Researcher: The target is a DNA binding domain-containing protein from Actinomadura, possibly one domain of it: MPDHLDVPASMRMFTVEEAMSLLKLGRNTIFEEIRARRLRSVKRGRSRRIPGSAIAEYIALLEHETEVAA
The starting binder is an antibody Fv, with heavy chain VH and light chain VL: VH: EVQLVESGGGLVQPGGSLRLSCAASGFRFRYHPMNWVRQAPGKGLEWVSYILNNGILIYYADSVKGRFTISRDNAKNSLYLQMNSLRAEDTAVYYCAREILLFPELRDLNNGQYWGQGTLVTVSS VL: DIVMTQSPLSLPVTPGEPASISCRSSQSLLDGDGNNYLDWYLQKPGQSPQLLIYLASNRDSGVPDRFSGSGSGTDFTLKISRVEAEDVGVYYCMQRFGIYTFGQGTRLEIK

Modelled complex:
Amino acid sequence: MPDHLDVPASMRMFTVEEAMSLLKLGRNTIFEEIRARRLRSVKRGRSRRIPGSAIAEYIALLEHETEVAA
Amino acid sequence: EVQLVESGGGLVQPGGSLRLSCAASGFRFRYHPMNWVRQAPGKGLEWVSYILNNGILIYYADSVKGRFTISRDNAKNSLYLQMNSLRAEDTAVYYCAREILLFPELRDLNNGQYWGQGTLVTVSS
Amino acid sequence: DIVMTQSPLSLPVTPGEPASISCRSSQSLLDGDGNNYLDWYLQKPGQSPQLLIYLASNRDSGVPDRFSGSGSGTDFTLKISRVEAEDVGVYYCMQRFGIYTFGQGTRLEIK
């Protein structure tokens, strides 16, 4: 049986804690961004996961907002 | 116009090394995760490697782990694949490919080509 | 890895007739936001793959409306309402729910 860590990809599902580390954001900010639909997540029962593609798109969104604000 | 141009392919002996480059233009390279995908002659498509927009996450196919290294330079709009310890089964056309952006605010940035034209790597005695 | 299975692998078609290609994934490609992470590509002879359909049903810019994608979860279909000579090539489905994996390809030919 493959374990959870054998799904290495851009599409890997990250925990909220892993996303906090990858994005350098606090827990409250992560959930604010999820509520604002700026950071996509998937809820599985009581467990929330953040796809790697959501991480990538969120980074691009922040970079884009910085460009247009200037 | 959007362009992705691979280079660095050629004929190399088994055990040898090559460095592939992908020059990007006409789109915001740093917004896109990037992939290398290869196609052996007469065969289908096989994913090789992935690198996140900012480079912090990198993944490899099991067949190339430990031998290939993906990198990117966002200041130079360039993607790289360092290939070491090459084997005959690595013979393929290698494509660089940008990921499509799905967020509505970013949708208009998806204009143009997603894959380059490819560069041929031939590993043969 | 998510295994993608295409059928048929060879598809001879008379010009002007419809064509249909099936793609099945070993896992659901539907996530919690309602998106199916399945793309369709066409590789014309001597060319690199070109995107036709993203997220199962969205045509890429410049793709003729005779191409349509449908399906959800594990079963997906690409349809061409009237095949033209320029449609010849190998069609691949690809999933990007996880590490990219591709179907085997369907070679569309004019008979």
């Amino acid at each position: 049986m493959p374990d959870h860590l054998d799904v290495p990809a851009s599409m890997r599902m990250f925990t909220v804690e892993e996303a906090m580390s990858l994005l350098k954001l606090g827990r409250n900010t992560i959930f604010e961004e999820i509520r604002a639909r700026r950071l996509r997540s998937v809820k599985r029962g009581r467990s929330r996961r953040i796809p790697g593609s959501a991480i990538a798109e969120y980074i691009a969104l922040l970079e884009h907002e910085t460009e247009v604000a200037a | 116009e959007v362009q992705l141009v691979e280079s660095g392919g050629g004929l190399v002996q088994p055990g040898g090394s090559l460095r592939l480059s992908c020059a990007a233009s006409g789109f915001r390279f740093r917004y896109h995760p990037m992939n290398w995908v290869r196609q052996a002659p007469g065969k289908g498509l096989e994913w090789v490697s992935y690198i996140l927009n900012n480079g912090i996450l990198i993944y490899y196919a099991d067949s190339v782990k430990g031998r290939f290294t993906i990198s990117r330079d966002n200041a130079k709009n360039s993607l790289y694949l360092q290939m070491n310890s090459l084997r005959a089964e690595d013979t393929a056309v290698y494509y660089c490919a940008r990921e499509i952006l799905l967020f509505p605010e970013l949708r208009d940035l998806n204009n143009g080509q997603y894959w380059g034209q490819g560069t041929l790597v031939t590993v043969s005695s | 890895d998510i295994v993608m299975t295409q059928s048929p692998l060879s598809l001879p078609v008379t010009p002007g007739e419809p064509a249909s290609i099936s793609c099945r994934s070993s896992q659901s490609l539907l996530d919690g936001d309602g998106n199916n992470y399945l793309d369709w590509y066409l590789q014309k002879p001597g060319q690199s793959p070109q995107l036709l359909i993203y997220l199962a049903s969205n045509r890429d810019s410049g793709v003729p409306d005779r191409f349509s994608g449908s399906g959800s979860g594990t079963d997906f279909t690409l349809k061409i309402s009237r095949v033209e000579a320029e449609d010849v090539g190998v069609y691949y489905c690809m999933q990007r729910f996880g590490i990219y994996t591709f179907g085997q390809g369907t070679r569309l030919e004019i008979k």

Researcher: Where does the Fv sit, and how far can we trust the picture?

Modeller: It sits mainly on target helices, around L22 and from S53 to E67, with nearby loops including M11, F14 and R40. The site mixes small greasy residues (A56, A60), acids (E57, E63, E67) and a basic R40. VH does most of the work: R28 and R30 pair with the acids, Y31 bonds to H64 and E67, and N53 bonds to the backbone of A56. VL adds D33 and Y37 at R40. Numbering is sequential along each chain. The structures and the binding effects are all computed, not measured, and may be wrong. "The template" means the best design so far, at first the starting Fv.

Researcher: Take VH I56L, in CDR-H2. Is binding to the target lower or higher after it?

Modeller: Neither; it's predicted to be essentially the same, so the template stays. I56 rests against target L22, and L56 does too. Both side chains are greasy and equal in size, which probably explains the tie.

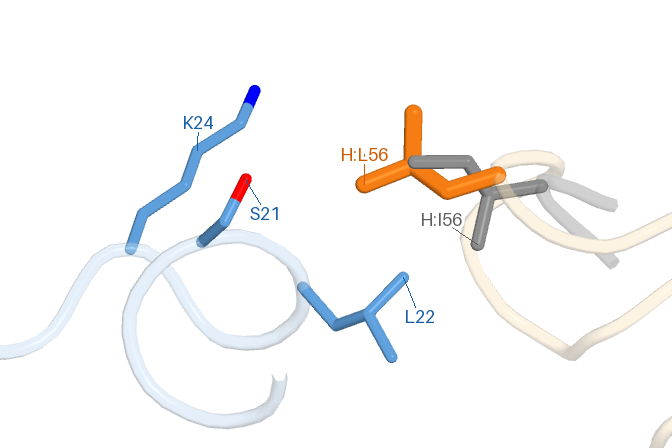
VH I56L beside target S21, L22 and K24, with the old side chain in gray, the new one in orange and the target in blue. Here and below, any dashes link polar atoms that lie close in one sampled model; the text goes by what most predictions agree on, which may be fewer bonds.

Researcher: Now VL Y37D, in CDR-L1. Does it give better affinity than the template has?

Modeller: No, about equal affinity is predicted, and the template stays. Y37 hydrogen-bonds to target R40; D37 has no lasting contact, despite a charge opposite to arginine's. Elsewhere VH R30 gains contact with E67 and VH L101 with A60, while VH F103 leaves R38. That one bond to R40 seems to be worth little here.

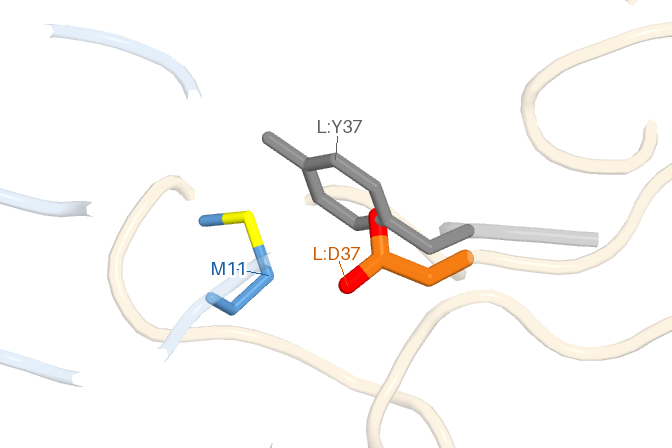
VL Y37D, with target M11 drawn.

Researcher: VH Y31R in CDR-H1, together with VH L102V in CDR-H3. Do they improve binding, or are they a liability?

Modeller: Neither; the pair is predicted to be neutral, and the template is unchanged. Y31 touches target A60, E63 and H64 and hydrogen-bonds to H64 and E67. R31 keeps A60 and H64 and forms a salt bridge with E67, but VH R30 loses its own bridge to E67. L102 lies against E57, and V102 bonds to E57 through its backbone. Perhaps one positive charge simply replaces another at E67.

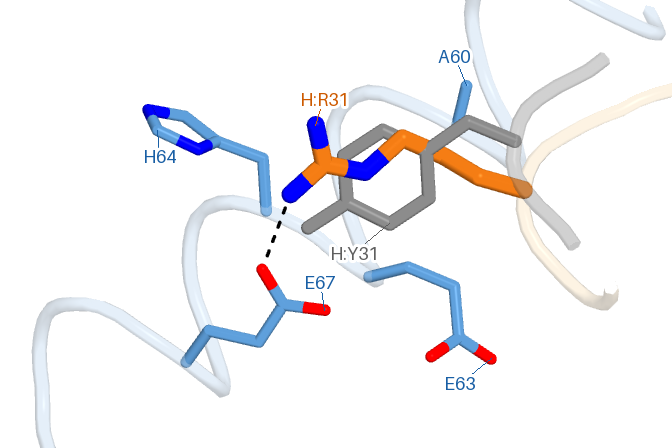
VH Y31R near target A60, E63, H64 and E67.

Researcher: Back to VL position 37, this time Y37L. If it were built, would it beat the template?

Modeller: Probably not; they'd be even by this prediction, so nothing is carried forward. L37 can't replace the side-chain hydrogen bond to target R40 and finds no steady contact of its own. VH F103 gains a backbone hydrogen bond to E57. An acid and a greasy residue have now both come out level with tyrosine in this template.

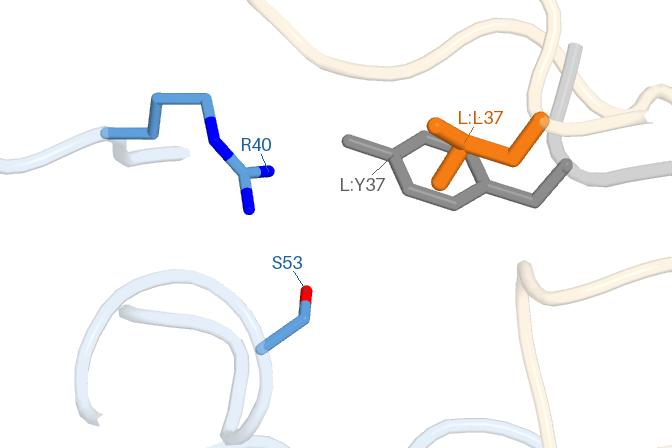
VL Y37L near target R40 and S53.

Researcher: VH N53I in CDR-H2, plus VH L101V in CDR-H3. Does the pair hurt binding?

Modeller: Yes, it's predicted to hurt binding badly, and the template stays. N53 touches target A56 and bonds to its backbone; L101 has no steady contact. The variant's placement is too uncertain to read new contacts from. Isoleucine can't make a side-chain hydrogen bond, which may be part of the problem, but the two mutations came together and the blame can't be divided.

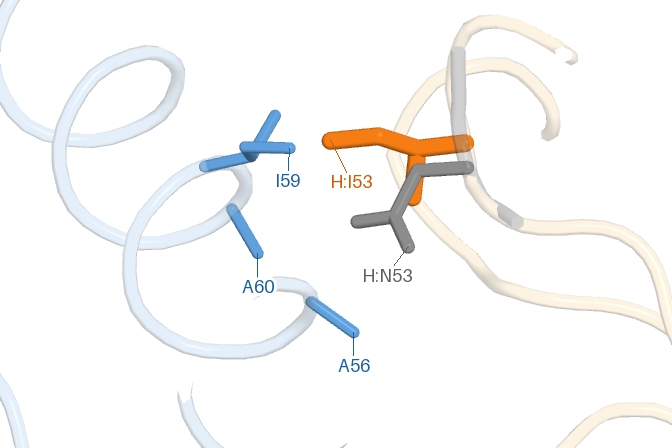
VH N53I, laid onto the earlier pose, with target A56, I59 and A60.

Researcher: VH Y31V with VH F103Y, in CDR-H1 and CDR-H3. Is binding lower or higher?

Modeller: Neither; it's modelled as essentially the same, and the template holds. V31 keeps only target A60, losing E63, H64 and the hydrogen bonds to H64 and E67. Y103 stays on E57, swaps R38 and L61 for R40, and adds a backbone hydrogen bond to E57. VH L101 also reaches E57. The gains may offset the losses, but nothing here separates the two mutations.

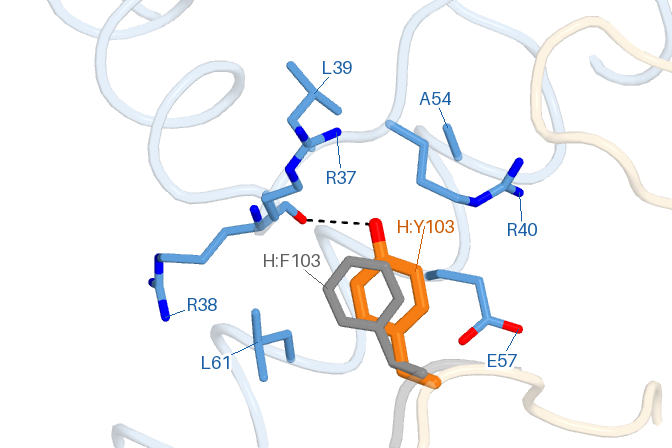
VH F103Y among target R37, R38, L39, R40, A54, E57 and L61.

Researcher: VL D33S, in CDR-L1. Does it give better affinity than the template?

Modeller: No, about equal affinity is expected, and the template stays. D33 forms a salt bridge with target R40. S33 is uncharged, so it can't, and it only grazes R40 and V42. VL Y100 picks up a hydrogen bond to S10, which might compensate.

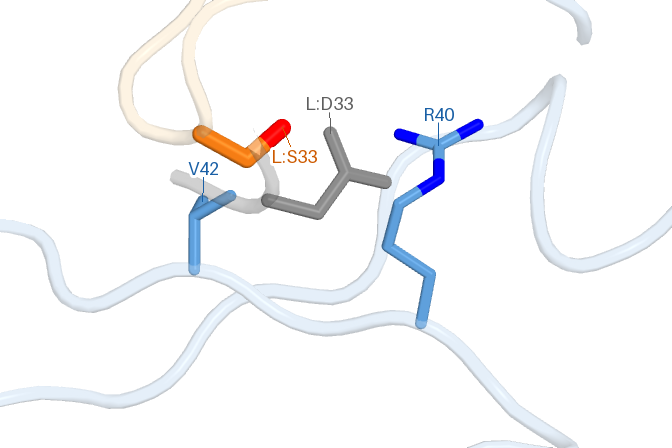
VL D33S near target R40 and V42.

Researcher: VH N53Q in CDR-H2, with VL D60E in CDR-L2. Improvement or liability?

Modeller: They're predicted to improve binding by a large margin, so both mutations carry forward into a new template. Q53 keeps the hydrogen bond to the backbone of target A56 and also touches I59, plausibly because its side chain is longer. Around it, VH L52 reaches I55, VH N54 bonds to the backbone of L22 and VH I56 touches K24. The costs are Y31's contact with A60 and its bond to the H64 backbone, and F103's contact with R38. Position 60 touches nothing before or after, which points towards Q53, though the two weren't tested apart.

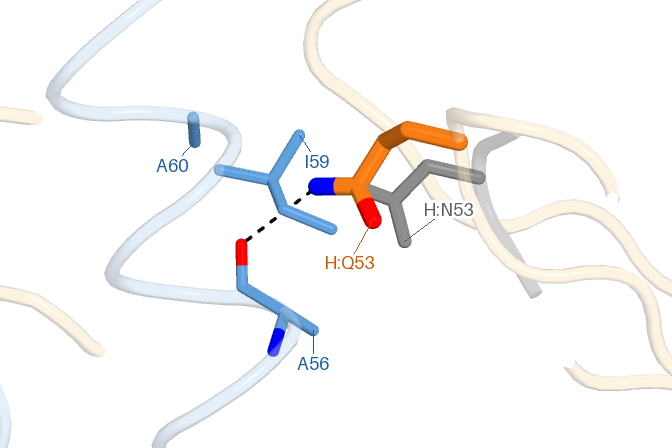
VH N53Q against target A56, I59 and A60.

Researcher: On that template, VH Y31I. If built, would it beat the template?

Modeller: Probably not; it's predicted to fall far short, and the template stays. Y31 touches target E63 and H64 and hydrogen-bonds to H64 and E67. I31 touches A60 and E63 but can't make those side-chain bonds. Contacts from VH I56 to K24, VL D31 to M13 and VL Y37 to S53 go too. The lost bonds can't be the whole story, since Y31V also lost them without a predicted penalty, in the earlier template and alongside F103Y.

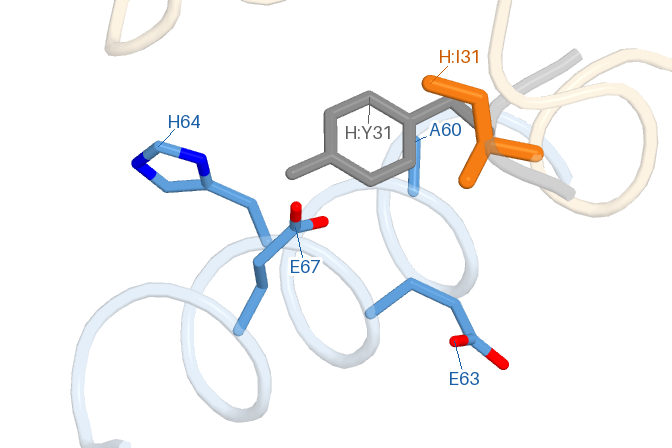
VH Y31I near target A60, E63, H64 and E67.

Researcher: VH L101A, in CDR-H3. Does it hurt binding?

Modeller: Yes, it's predicted to hurt binding severely, and it's dropped. L101 touches target A60; the smaller A101 has no steady contact. The whole pose shifts: VH I56 loses L22 and K24, and VH L57 loses L22. VL D31, D33 and Y37 all gain contacts with R40, evidently without making up the difference. Lost greasy bulk is the likeliest reason.

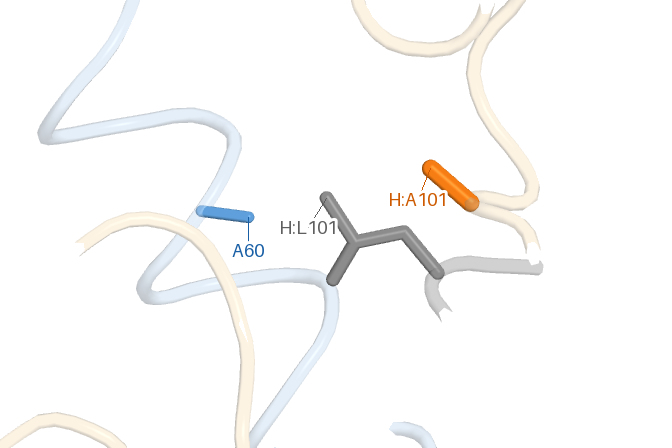
VH L101A near target A60.

Researcher: VL G32M, in CDR-L1. Lower or higher?

Modeller: Neither; binding is predicted to be essentially the same, and the template stays. G32 only brushes target M13 and V42, while M32 settles against V42 and R44. The added contact seems to buy nothing measurable in the prediction.

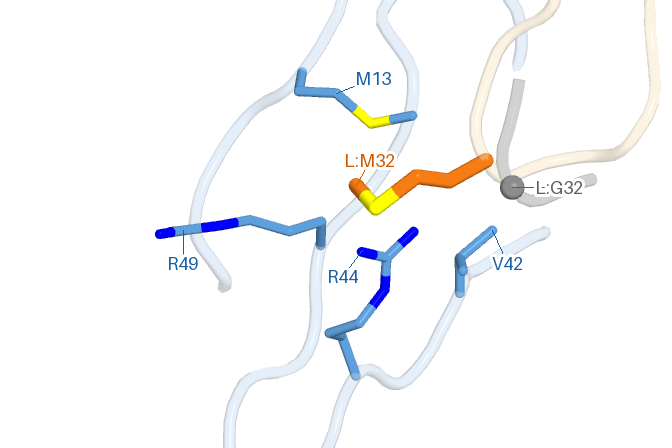
VL G32M near target M13, V42, R44 and R49.

Researcher: VH Y50W with VH L57F, both in CDR-H2. Better affinity than the template?

Modeller: No, poorer affinity is predicted, and neither is kept. Y50 grazes target A56, and W50 has no steady contact. L57 touches F14 and L22; F57 keeps only F14. The pose shifts, costing VH P33 its contact with A56, N54 its bond to the L22 backbone and I56 its contact with K24. Extra aromatic bulk may force that shift, but this variant can't say which mutation is responsible.

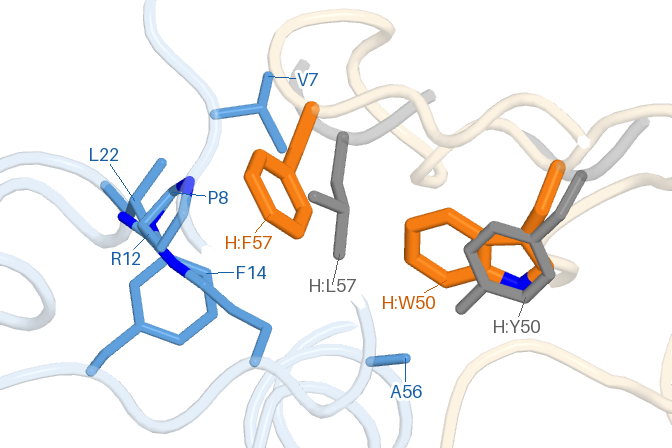
VH L57F and Y50W near target V7, P8, R12, F14, L22 and A56.

Researcher: VH N54H, in CDR-H2. Improvement or liability?

Modeller: It's a predicted liability, so N54 stays. N54 hydrogen-bonds to the backbone of target L22; H54 bonds to E63 instead. The pose shifts, and VH L52 loses I55, VH I56 loses K24 and VL D31 loses M13. Histidine's larger ring may not fit where asparagine does.

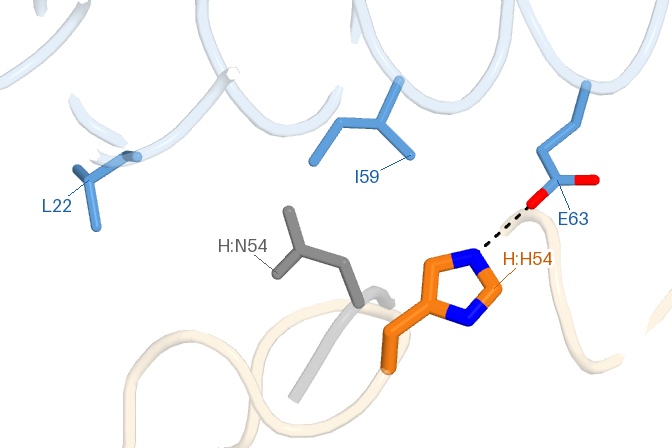
VH N54H near target L22, I59 and E63.

Researcher: VH I56L again, now on the current template. If built, would it beat it?

Modeller: Most likely, yes; it's predicted to bind better, and it becomes part of a new template. L56 keeps the same neighbours as I56, target L22 and K24. What changes is elsewhere: VL D31 and D33 now engage R40, a sensible match of opposite charges. VH P33 and Q53 lose their packing on A56, and L101 loses A60. The R40 contacts may contribute, but similar ones appeared in L101A, which was predicted far worse.

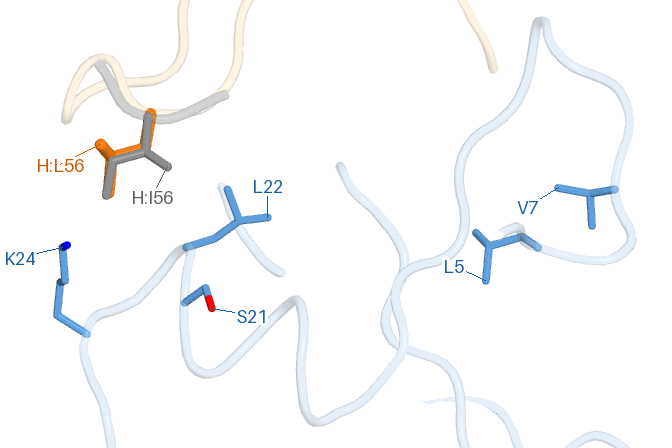
VH I56L near target L5, V7, S21, L22 and K24.

Researcher: VH L57F alone this time. Does it hurt binding?

Modeller: No, binding is expected to be essentially unchanged, so the template stays. Both L57 and F57 sit against target F14, and both are large and greasy. VH P33 and Q53 regain contact with A56, without a predicted gain.

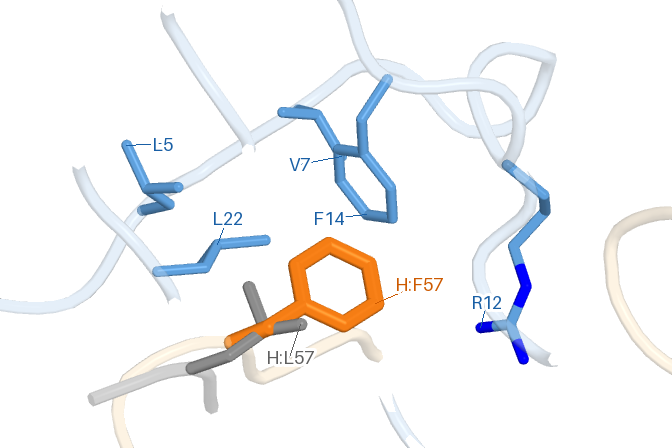
VH L57F near target L5, V7, R12, F14 and L22.

Researcher: And VH L57I at the same position. Lower or higher?

Modeller: Lower, by a large predicted margin, and the template stays. I57 still touches target F14 and adds L22, so its own contacts don't explain the drop. Elsewhere VH L56 loses K24, VH L102 loses E57 and VL D31 loses its salt bridge with R40. Isoleucine's branched shape may suit this spot poorly, but that's a guess.

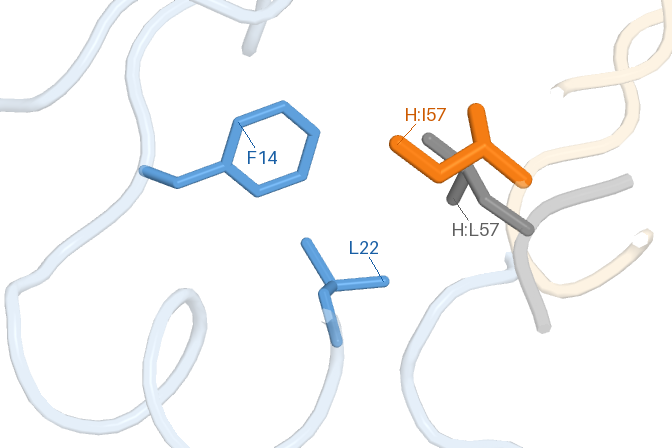
VH L57I near target F14 and L22.

Researcher: So which design ends up best?

Modeller: The template that carries VH N53Q, VH I56L and VL D60E. It's predicted to bind far better than the starting Fv, with moderate confidence in its interface: VH: EVQLVESGGGLVQPGGSLRLSCAASGFRFRYHPMNWVRQAPGKGLEWVSYILQNGLLIYYADSVKGRFTISRDNAKNSLYLQMNSLRAEDTAVYYCAREILLFPELRDLNNGQYWGQGTLVTVSS VL: DIVMTQSPLSLPVTPGEPASISCRSSQSLLDGDGNNYLDWYLQKPGQSPQLLIYLASNRESGVPDRFSGSGSGTDFTLKISRVEAEDVGVYYCMQRFGIYTFGQGTRLEIK

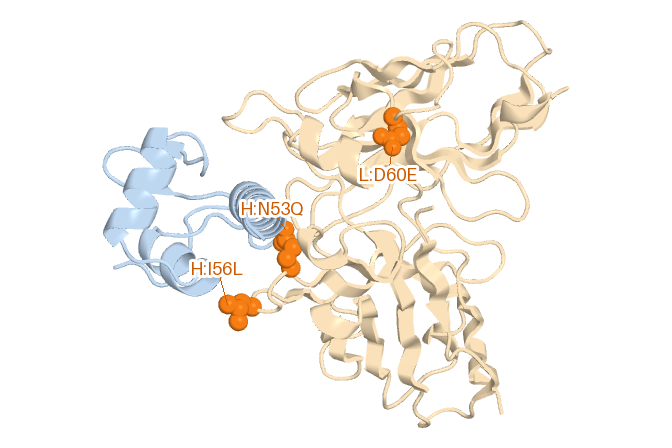
The whole complex, target pale blue and binder pale orange, with the side chains that differ from the start as orange spheres.

Researcher: What does this target want from a binder?

Modeller: The predictions favor a VH-led interface. At VH 53, they favor a long polar side chain that bonds to the A56 backbone and reaches I59; the greasy swap failed, though alongside L101V. At VH 54, keep asparagine for the L22 backbone. At VH 56, a greasy residue suits L22, with leucine ahead only in the later template. At VH 57, leucine or phenylalanine suits F14, but isoleucine doesn't.

Keep leucine at VH 101, even though its direct contact comes and goes. Keep tyrosine at VH 31 in the improved template; the starting one tolerated replacements, each paired with another mutation. VH R28 and R30 match the acids E63 and E67, though neither was varied.

In VL, acids at 31 and 33 and tyrosine at 37 suit R40, but changes at 33 and 37 made little predicted difference in the starting template. Avoid trimming VH 101, and don't count on extra contacts or added aromatic bulk to bring stronger predicted binding.